# Editing a minibinder against a Marinobacter NodB homology domain-containing protein

The target was a NodB homology domain-containing protein from Marinobacter.

Target sequence: MVPVLMYHHISPLTGPHTVTPELFRDHLQMLSDKGIRTLSLDEFAEWRRGERSIHQPAVLLTFDDAWLDNWVYALPVLEEFSAQGVFFVVTSWPGDSVARVGLGTDPDWSPFSHTESMKLAGTTSGDRVSMRWSELLAARDTGLISLASHSHGHGDWWKRGIGVKEMLDYFEMDLRHTKDTLETQLGACPPHLCWPKGHFCSSMMKMAKDNGFVHQYSTLRGSNQKKATTQIRRINVENRPGDWLWRRLAIYSNQLTAAALGVVHQNLHYKRMKNRYPSLPRKEFVGPRLRLI

Starting binder sequence: QDFFSPEFVYDMAEILYDDIVNQPGSSDLSEEEKELLSLLRSALDNYDSGSSPSEDSLEAMGEALARTINYYIEQAKKEE

The predicted pose of the binder on its target:
Amino acid sequence: MVPVLMYHHISPLTGPHTVTPELFRDHLQMLSDKGIRTLSLDEFAEWRRGERSIHQPAVLLTFDDAWLDNWVYALPVLEEFSAQGVFFVVTSWPGDSVARVGLGTDPDWSPFSHTESMKLAGTTSGDRVSMRWSELLAARDTGLISLASHSHGHGDWWKRGIGVKEMLDYFEMDLRHTKDTLETQLGACPPHLCWPKGHFCSSMMKMAKDNGFVHQYSTLRGSNQKKATTQIRRINVENRPGDWLWRRLAIYSNQLTAAALGVVHQNLHYKRMKNRYPSLPRKEFVGPRLRLI
Amino acid sequence: QDFFSPEFVYDMAEILYDDIVNQPGSSDLSEEEKELLSLLRSALDNYDSGSSPSEDSLEAMGEALARTINYYIEQAKKEE
């Protein structure tokens, strides 16, 4: 069993989707104290395909959206612990300018809250909240960070007032754009897709797979098993101490308890999708399933 | 860790409660779901991991947890 942790902002500001650098350090100290290994994305994928055995407790650290605060506050802590992580990049958001060095000690710079970051991301002011390609590549070059897609437009294909066929056409274009961007920046498109907001439907799952995204990351909680092709489940990490996180790792590393809680979360996901997207055909909704994961 | 230990049952119940109430869309829970969460919270409050909890309080927490999981199993069956 390899649990996956879901982070977003690492920032001294408090608020939704934010863990402070001090508590993030506490989390990594807890992992070190427990002898829990942080995997690379390739190691995790090989384990999921049954091509690698993991003989010690292990975790995958993931960070959604590639926020600038990850460059400023997350990467230094990851380097301190020689810990590996994954940055899921919304491929239309990063700019092309030079890497910003020393922002964390610059008296003229301050991070943004999640609410403000979402307002600015993808706009002409987005450079103030998103990592640049130069910073993403520098992070990768440490040997600690893997980069993968968080779509191109962060779920902008979920448009009101259009049919599912047109929505899928927008999603297909998004997949093409995120692939082309990663091919340009990395020399290849890694076969990993993290769903914006954890929202997907059956046709999108198939389309992503048919476009080479065979590893798909959700916000579902539950069990991640070796030799599985199901949606990858993640633990939503909050601004809480390392012992709070340890308890969750212990529960979601146990196959029986993770699967039991996974039933609840899969049903809640189904309910949220039905409520949020009531015009989708019934066959497009994924879960409620009683299948053991 | 032992799946049946009292501490492990407490952690399952607390984590499930916390994960449901803090997730996006928690304001859309039905009255039945809110009642289940209230039962779960009450069972957690009656259980004190810092004292010698009674066998009755552990059994009540396990029952609240099981009722919550079974509710979602039954909801899934209705949607199939």
């Amino acid at each position: 069993m390899v649990p996956v942790l879901m982070y977003h902002h690492i920032s001294p500001l408090t608020g939704p989707h934010t863990v402070t650098p001090e508590l993030f350090r506490d989390h990594l100290q807890m992992l070190s104290d427990k002898g829990i290994r942080t995997l690379s994305l390739d190691e995790f994928a090989e384990w999921r395909r049954g091509e690698r055995s993991i003989h010690q407790p292990a975790v995958l650290l993931t960070f959604d959206d590639a926020w600038l605060d990850n460059w400023v506050y997350a990467l230094p802590v990851l380097e301190e612990f020689s810990a590996q992580g994954v940055f899921f990049v919304v491929t239309s958001w990063p700019g092309d300018s030079v890497a910003r060095v020393g922002l964390g000690t610059d008296p003229d710079w301050s991070p943004f809250s999640h609410t403000e970051s979402m307002k600015l991301a993808g706009t002409t002011s987005g450079d103030r909240v998103s990592m640049r390609w130069s910073e993403l590549l520098a992070a990768r070059d440490t040997g600690l960070i893997s980069l993968a897609s968080h779509s191109h437009g962060h779920g902008d294909w979920w448009k009101r007032g259009i049919g599912v066929k047109e929505m899928l056409d927008y999603f297909e274009m998004d997949l093409r754009h995120t692939k082309d961007t990663l091919e340009t920046q990395l020399g290849a498109c890694p076969p990993h897709l993290c769903w914006p907001k954890g929202h997907f439907c059956s046709s999108m799952m198939k389309m992503a797979k048919d476009n080479g995204f065979v590893h798909q990351y959700s916000t579902l909680r539950g069990s991640n098993q070796k030799k599985a092709t199901t949606q990858i489940r993640r633990i939503n990490v909050e601004n809480r101490p390392g012992d709070w996180l340890w308890r969750r790792l212990a529960i979601y590393s146990n196959q029986l308890t993770a699967a039991a809680l996974g039933v609840v979360h899969q049903n809640l996901h189904y309910k949220r999708m039905k409520n949020r997207y009531p015009s989708l055909p019934r066959k497009e909704f994924v879960g409620p399933r009683l299948r053991l994961i | 860790q032992d799946f049946f230990s009292p501490e492990f049952v407490y952690d399952m119940a607390e984590i499930l409660y916390d994960d449901i109430v803090n997730q996006p869309g928690s304001s859309d829970l039905s009255e039945e779901e809110k009642e289940l969460l209230s039962l779960l919270r009450s069972a957690l409050d009656n259980y004190d991991s810092g004292s010698s909890p009674s066998e009755d309080s552990l059994e009540a927490m396990g029952e609240a947890l099981a009722r919550t999981i079974n509710y979602y199993i039954e909801q899934a069956k209705k949607e199939e």

All structures and binding effects described here were predicted computationally, not measured.

## 1. Q23T and E80Q

The binder edits Q23T and E80Q were together expected to enhance affinity. In helix 1, T23 stayed against target L268 but gave up glutamine's hydrogen bond to target R272. At the binder's tail, where E80 had only grazed the surface, Q80 lay against target R289 and hydrogen-bonded to it.

Elsewhere, binder F4 met target T257, and binder D28 gained a hydrogen bond to target N275. The gains may have outweighed the lost bond, and both edits entered the baseline.

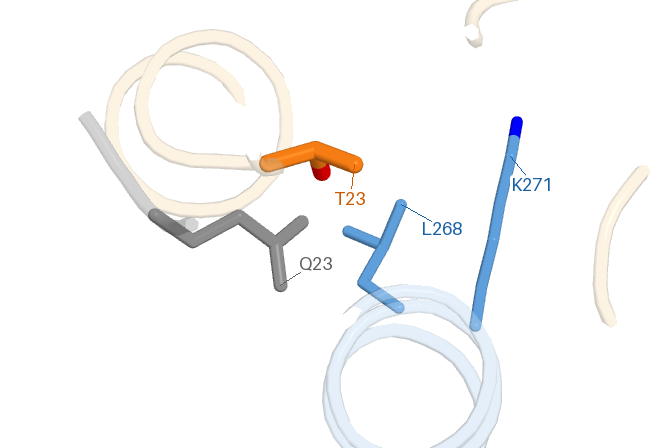
Q23T near target L268 and K271, with the old binder overlaid on the new pose, the old side chain gray, the new one orange and target residues blue. Here and below, any dashes link polar atoms that lie close in one sampled model; a bond that most other predictions lack is treated as absent in the text.

## 2. F8E and L29Q

With F8E and L29Q, the design ranked lower, so neither was kept. F8, in helix 1, had rested on target I251 and T257, whereas glutamate reached only I251. Loop position 29 skimmed target K271 before and after.

Binder I20, I69 and Q80 also lost packing, though other contacts appeared, including a salt bridge from binder D18 to target R248. Placing a charge on a largely nonpolar patch was a plausible cost.

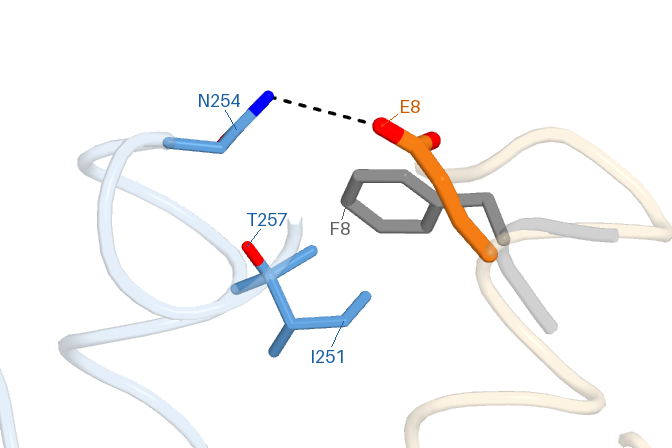
F8E beside target I251, N254 and T257, with the old binder overlaid on the new pose.

## 3. F8Y and Q80M

F8Y and Q80M came out about level with the baseline and were set aside. Binder Y8 preserved the contacts with target I251 and T257, reached A250 and hydrogen-bonded to T257. Binder M80 still lay against target R289 but lost its hydrogen bond. The gain and loss may have cancelled, or both may have mattered little.

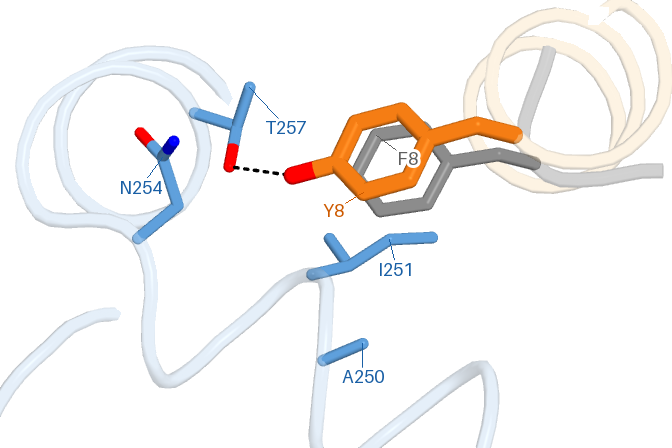
F8Y among target A250, I251, N254 and T257.

## 4. D19E and E33D

The design carrying D19E and E33D was expected to be a weaker binder, and the baseline stood. In helix 1, E19 still touched target H265 but lost aspartate's salt bridge to target R221. In helix 2, the shorter D33 retained the salt bridge to target K271, although binder D28 lost its backbone hydrogen bond to that lysine. Both edits conserved charge, which suggests that side-chain geometry was the problem.

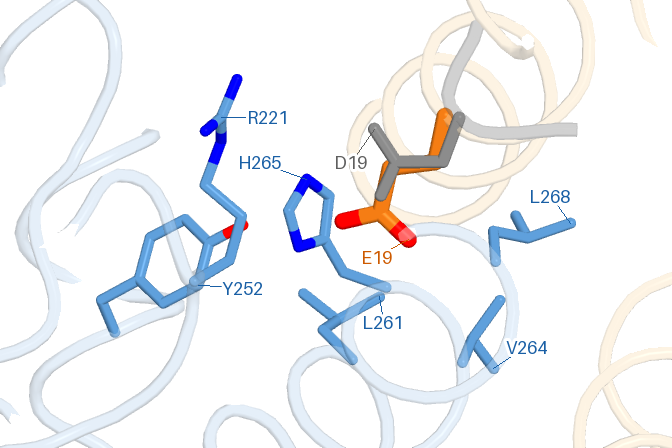
D19E with surrounding target residues, including R221 and H265.

## 5. N22M and I73W

N22M and I73W left the ranking essentially unchanged and were not kept. In helix 1, M22 made a backbone hydrogen bond to target R272, which asparagine had only brushed. In helix 3, the bulky W73 extended isoleucine's contact with target L292 to V263 and L290. Binder A76 and K77 gained packing nearby, while Q80 lost some. Covering more of this surface brought no evident advantage.

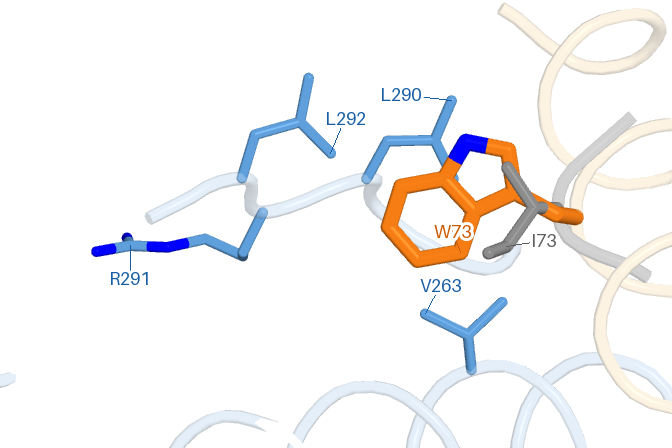
I73W near target V263, L290 and L292.

## 6. D19P and T23D

The pair D19P and T23D came out behind in the prediction and was dropped. Binder P19 remained against target H265 but could not form the salt bridge to R221. Binder D23 had only marginal contact with target L268, where threonine had packed, and binder F4 left target T257.

Proline can disrupt a helix, and aspartate is a poor partner for leucine, so either edit could have contributed.

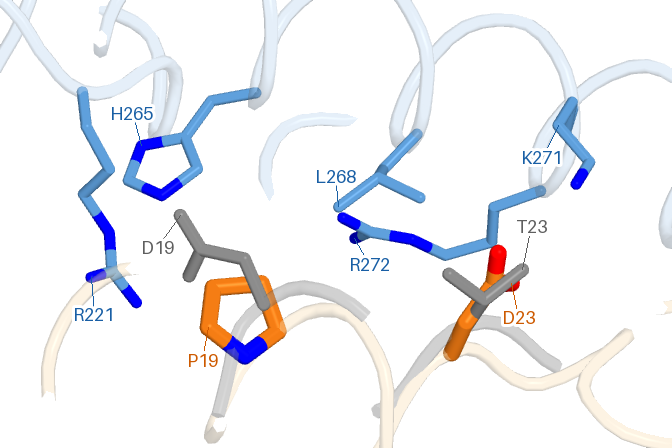
D19P and T23D facing target R221, H265, L268 and R272.

## 7. P24Q and Y72V

P24Q and Y72V were expected to reduce affinity sharply, and both were discarded. In helix 3, Y72 had spanned target V264, N267 and L268, but the smaller valine fell short of L268. Binder loop residue 24 traded contact with target R272 for packing against L268 and a hydrogen bond to its backbone.

Binder I20 also lost target L268, and binder D28 lost its backbone hydrogen bond to target K271. Removing the aromatic ring may have loosened this region, although replacing a rigid loop proline could also have done so.

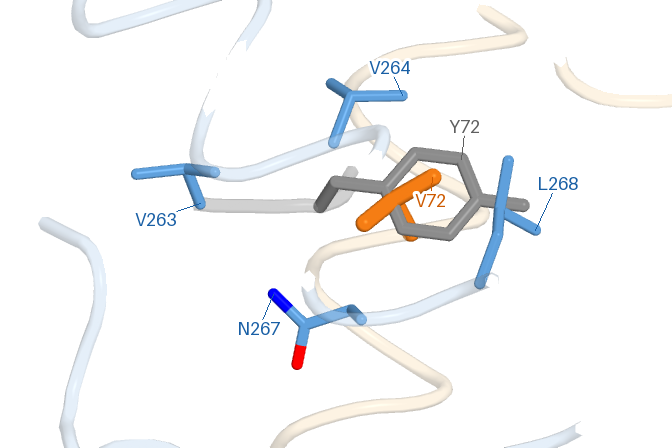
Y72V alongside target V263, V264, N267 and L268.

## 8. F4G and E7M

Predicted affinity hardly moved with F4G and E7M, so the baseline stayed. Glycine at binder loop position 4 gave up the contact with target T257. In helix 1, M7 settled against target R247, which glutamate had scarcely reached, and binder F3 met target N254. The F4 ring appeared dispensable, at least in this combination.

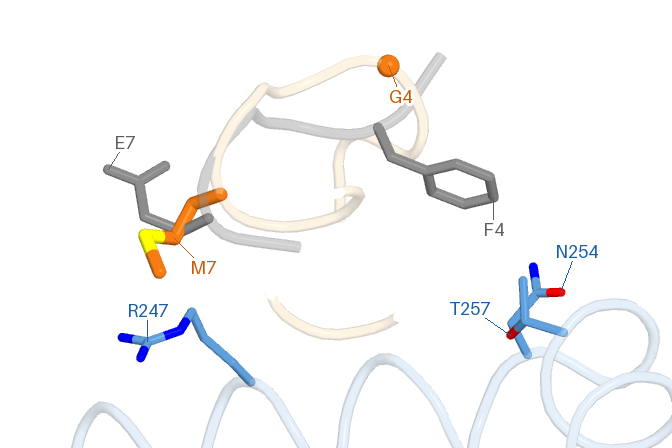
E7M and F4G near target R247, N254 and T257.

## 9. D19F and P24L

The design with D19F and P24L was expected to be a stronger binder and became the baseline. Binder F19 surrendered the salt bridge to target R221 but nestled against R221, L261, V264 and H265. In the binder's loop, L24 extended proline's contact with target R272 to L268 and K271. Binder T23 and A76 gained packing, while F4 and Q80 lost some.

Broader nonpolar contact probably helped, since even arginine and lysine offer hydrocarbon stems to lean on. That would also fit the results with binder E19 and P19, which lost the salt bridge without gaining anything in its place. Neither new edit was tested alone, however.

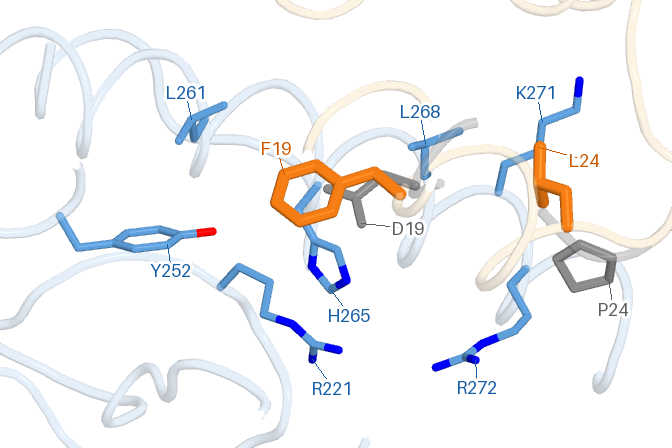
D19F and P24L among target R221, L261, H265, L268, K271 and R272.

## 10. Y72F and E79N

Y72F and E79N ranked about the same as the new baseline and were not adopted. Binder F72 still covered target V264, N267 and L268, without the backbone hydrogen bond to N267. Farther along helix 3, N79 stayed against target Y270 but lost the hydrogen bond to it and the salt bridge to target R282. These polar links seemed to add little.

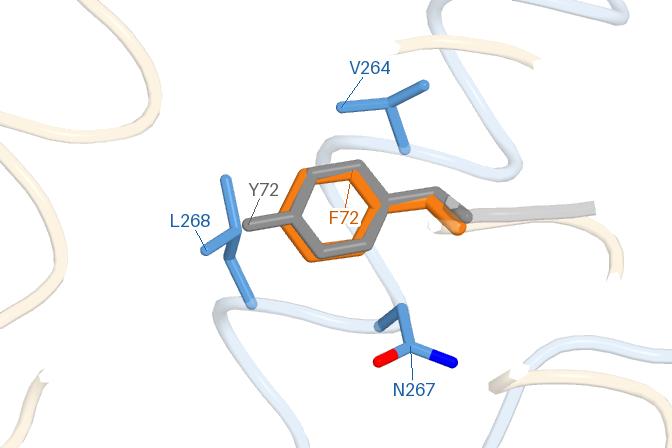
Y72F against target V264, N267 and L268.

## 11. E7Q and D18N

Neutralizing two helix 1 acids through E7Q and D18N made no clear difference to the prediction, and the baseline held. Binder Q7 made fuller contact with target R247, while binder N18 removed a negative charge close to target E238. Binder K77 lost contact with target L290. Easing charge repulsion might have been expected to help, and the contacts did not clearly explain the tie.

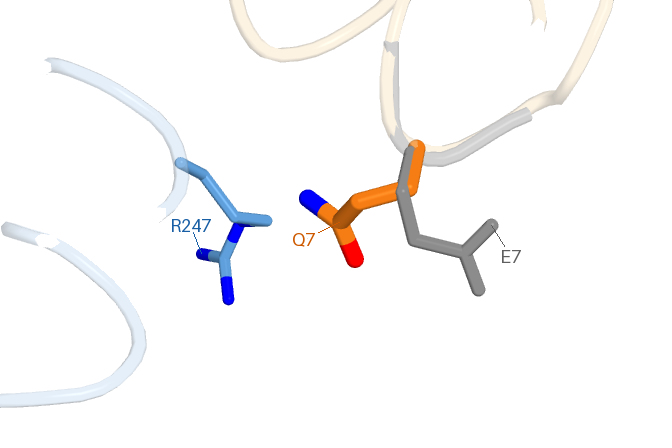
E7Q next to target R247.

## 12. D28E and Y72F

Combining D28E with Y72F produced a near tie, and neither was carried forward. In the binder's loop, E28 preserved the hydrogen bonds to target K271 and N275 but no longer packed against N275. Binder F72 again kept tyrosine's packing without its hydrogen bond, further suggesting that the ring mattered more than the hydroxyl.

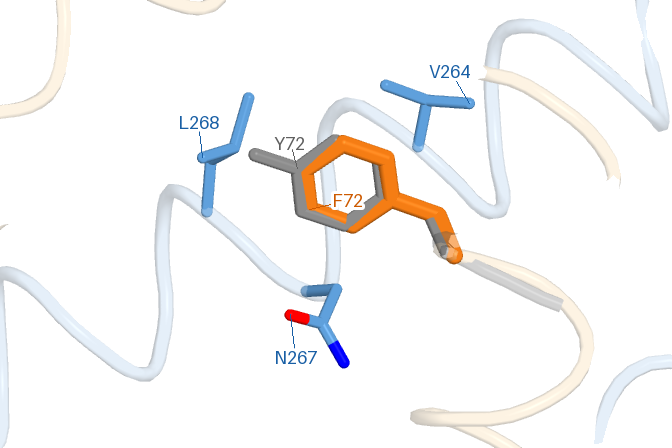
Y72F with target V264, N267 and L268.

## 13. F3I and E79N

F3I and E79N were expected to leave affinity much as it was, so the baseline remained. Binder loop residue F3 had only grazed target N254 and T257, and isoleucine found no lasting partner. Binder N79 again rested on target Y270 without glutamate's bonds to Y270 and R282, supporting the view that those were optional.

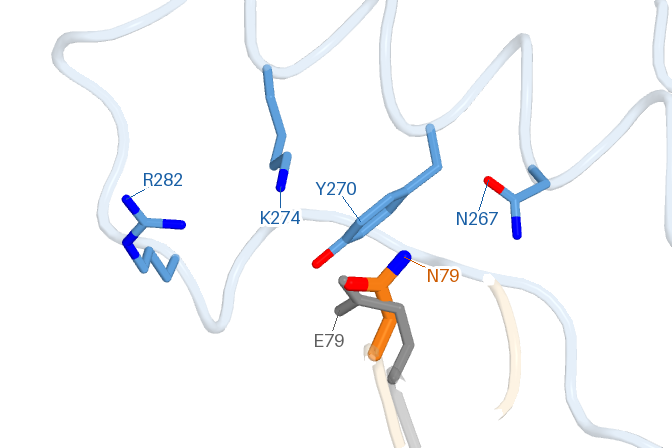
E79N near target Y270, K274 and R282.

## 14. L16I and F19M

With L16I and F19M, the design ranked on a par with the baseline and did not replace it. In helix 1, I16 kept leucine's contact with target L261 but lost V264. Binder M19 matched phenylalanine's reach across target R221, L261, V264 and H265, and binder I73 met target L290. Flexible, nonpolar methionine apparently could stand in for the ring.

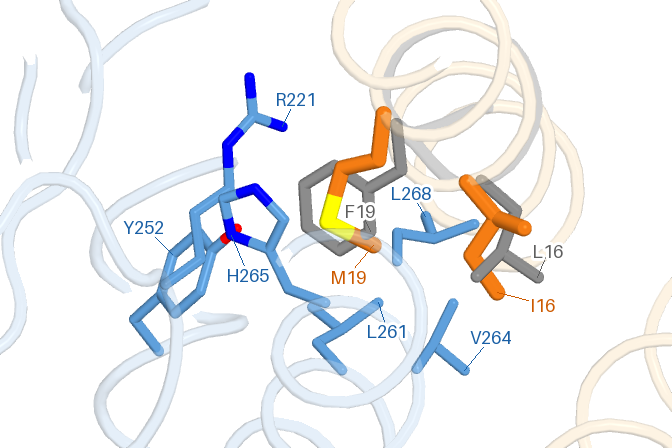
F19M and L16I beside target R221, L261, V264 and H265.

## The final design

Design 9 was the best overall, carrying Q23T, E80Q, D19F and P24L. It ranked far higher than the starting binder, and its interface was predicted with confidence.

Final sequence: QDFFSPEFVYDMAEILYDFIVNTLGSSDLSEEEKELLSLLRSALDNYDSGSSPSEDSLEAMGEALARTINYYIEQAKKEQ

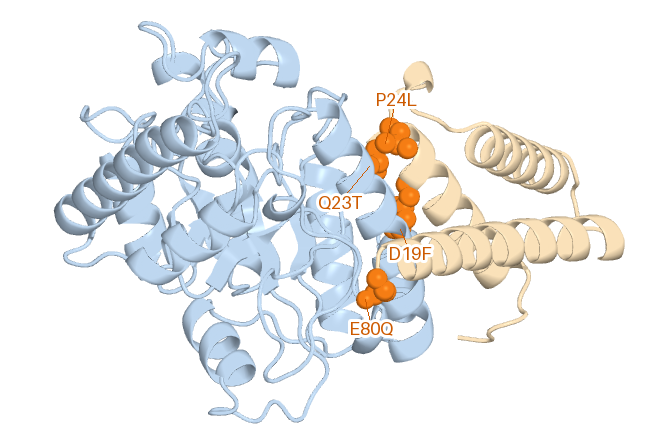
The final complex, with the target pale blue, the binder pale orange and side chains that differ from the start shown as orange spheres.

## What this target wants from a binder

The predictions favored a broad nonpolar face against target I251, L261, V264 and L268, supplied by binder F8, M12, I15, L16, F19, I20, L24 and Y72. Phenylalanine or tyrosine suited binder positions 8 and 72, and phenylalanine or methionine suited 19. Threonine at 23 and leucine at 24 covered target L268 and R272.

Around that face, binder D11, E14 and E33 formed salt bridges with target arginines and K271, while binder D28 hydrogen-bonded to target K271 and N275. Binder positions 3, 4, 7 and 79 appeared tolerant of change.

Because edits came in pairs, the warnings are inferences. The predictions disfavored designs with an acid at binder position 8 or 23, glutamate or proline at 19, and especially a small valine at 72 combined with glutamine at 24.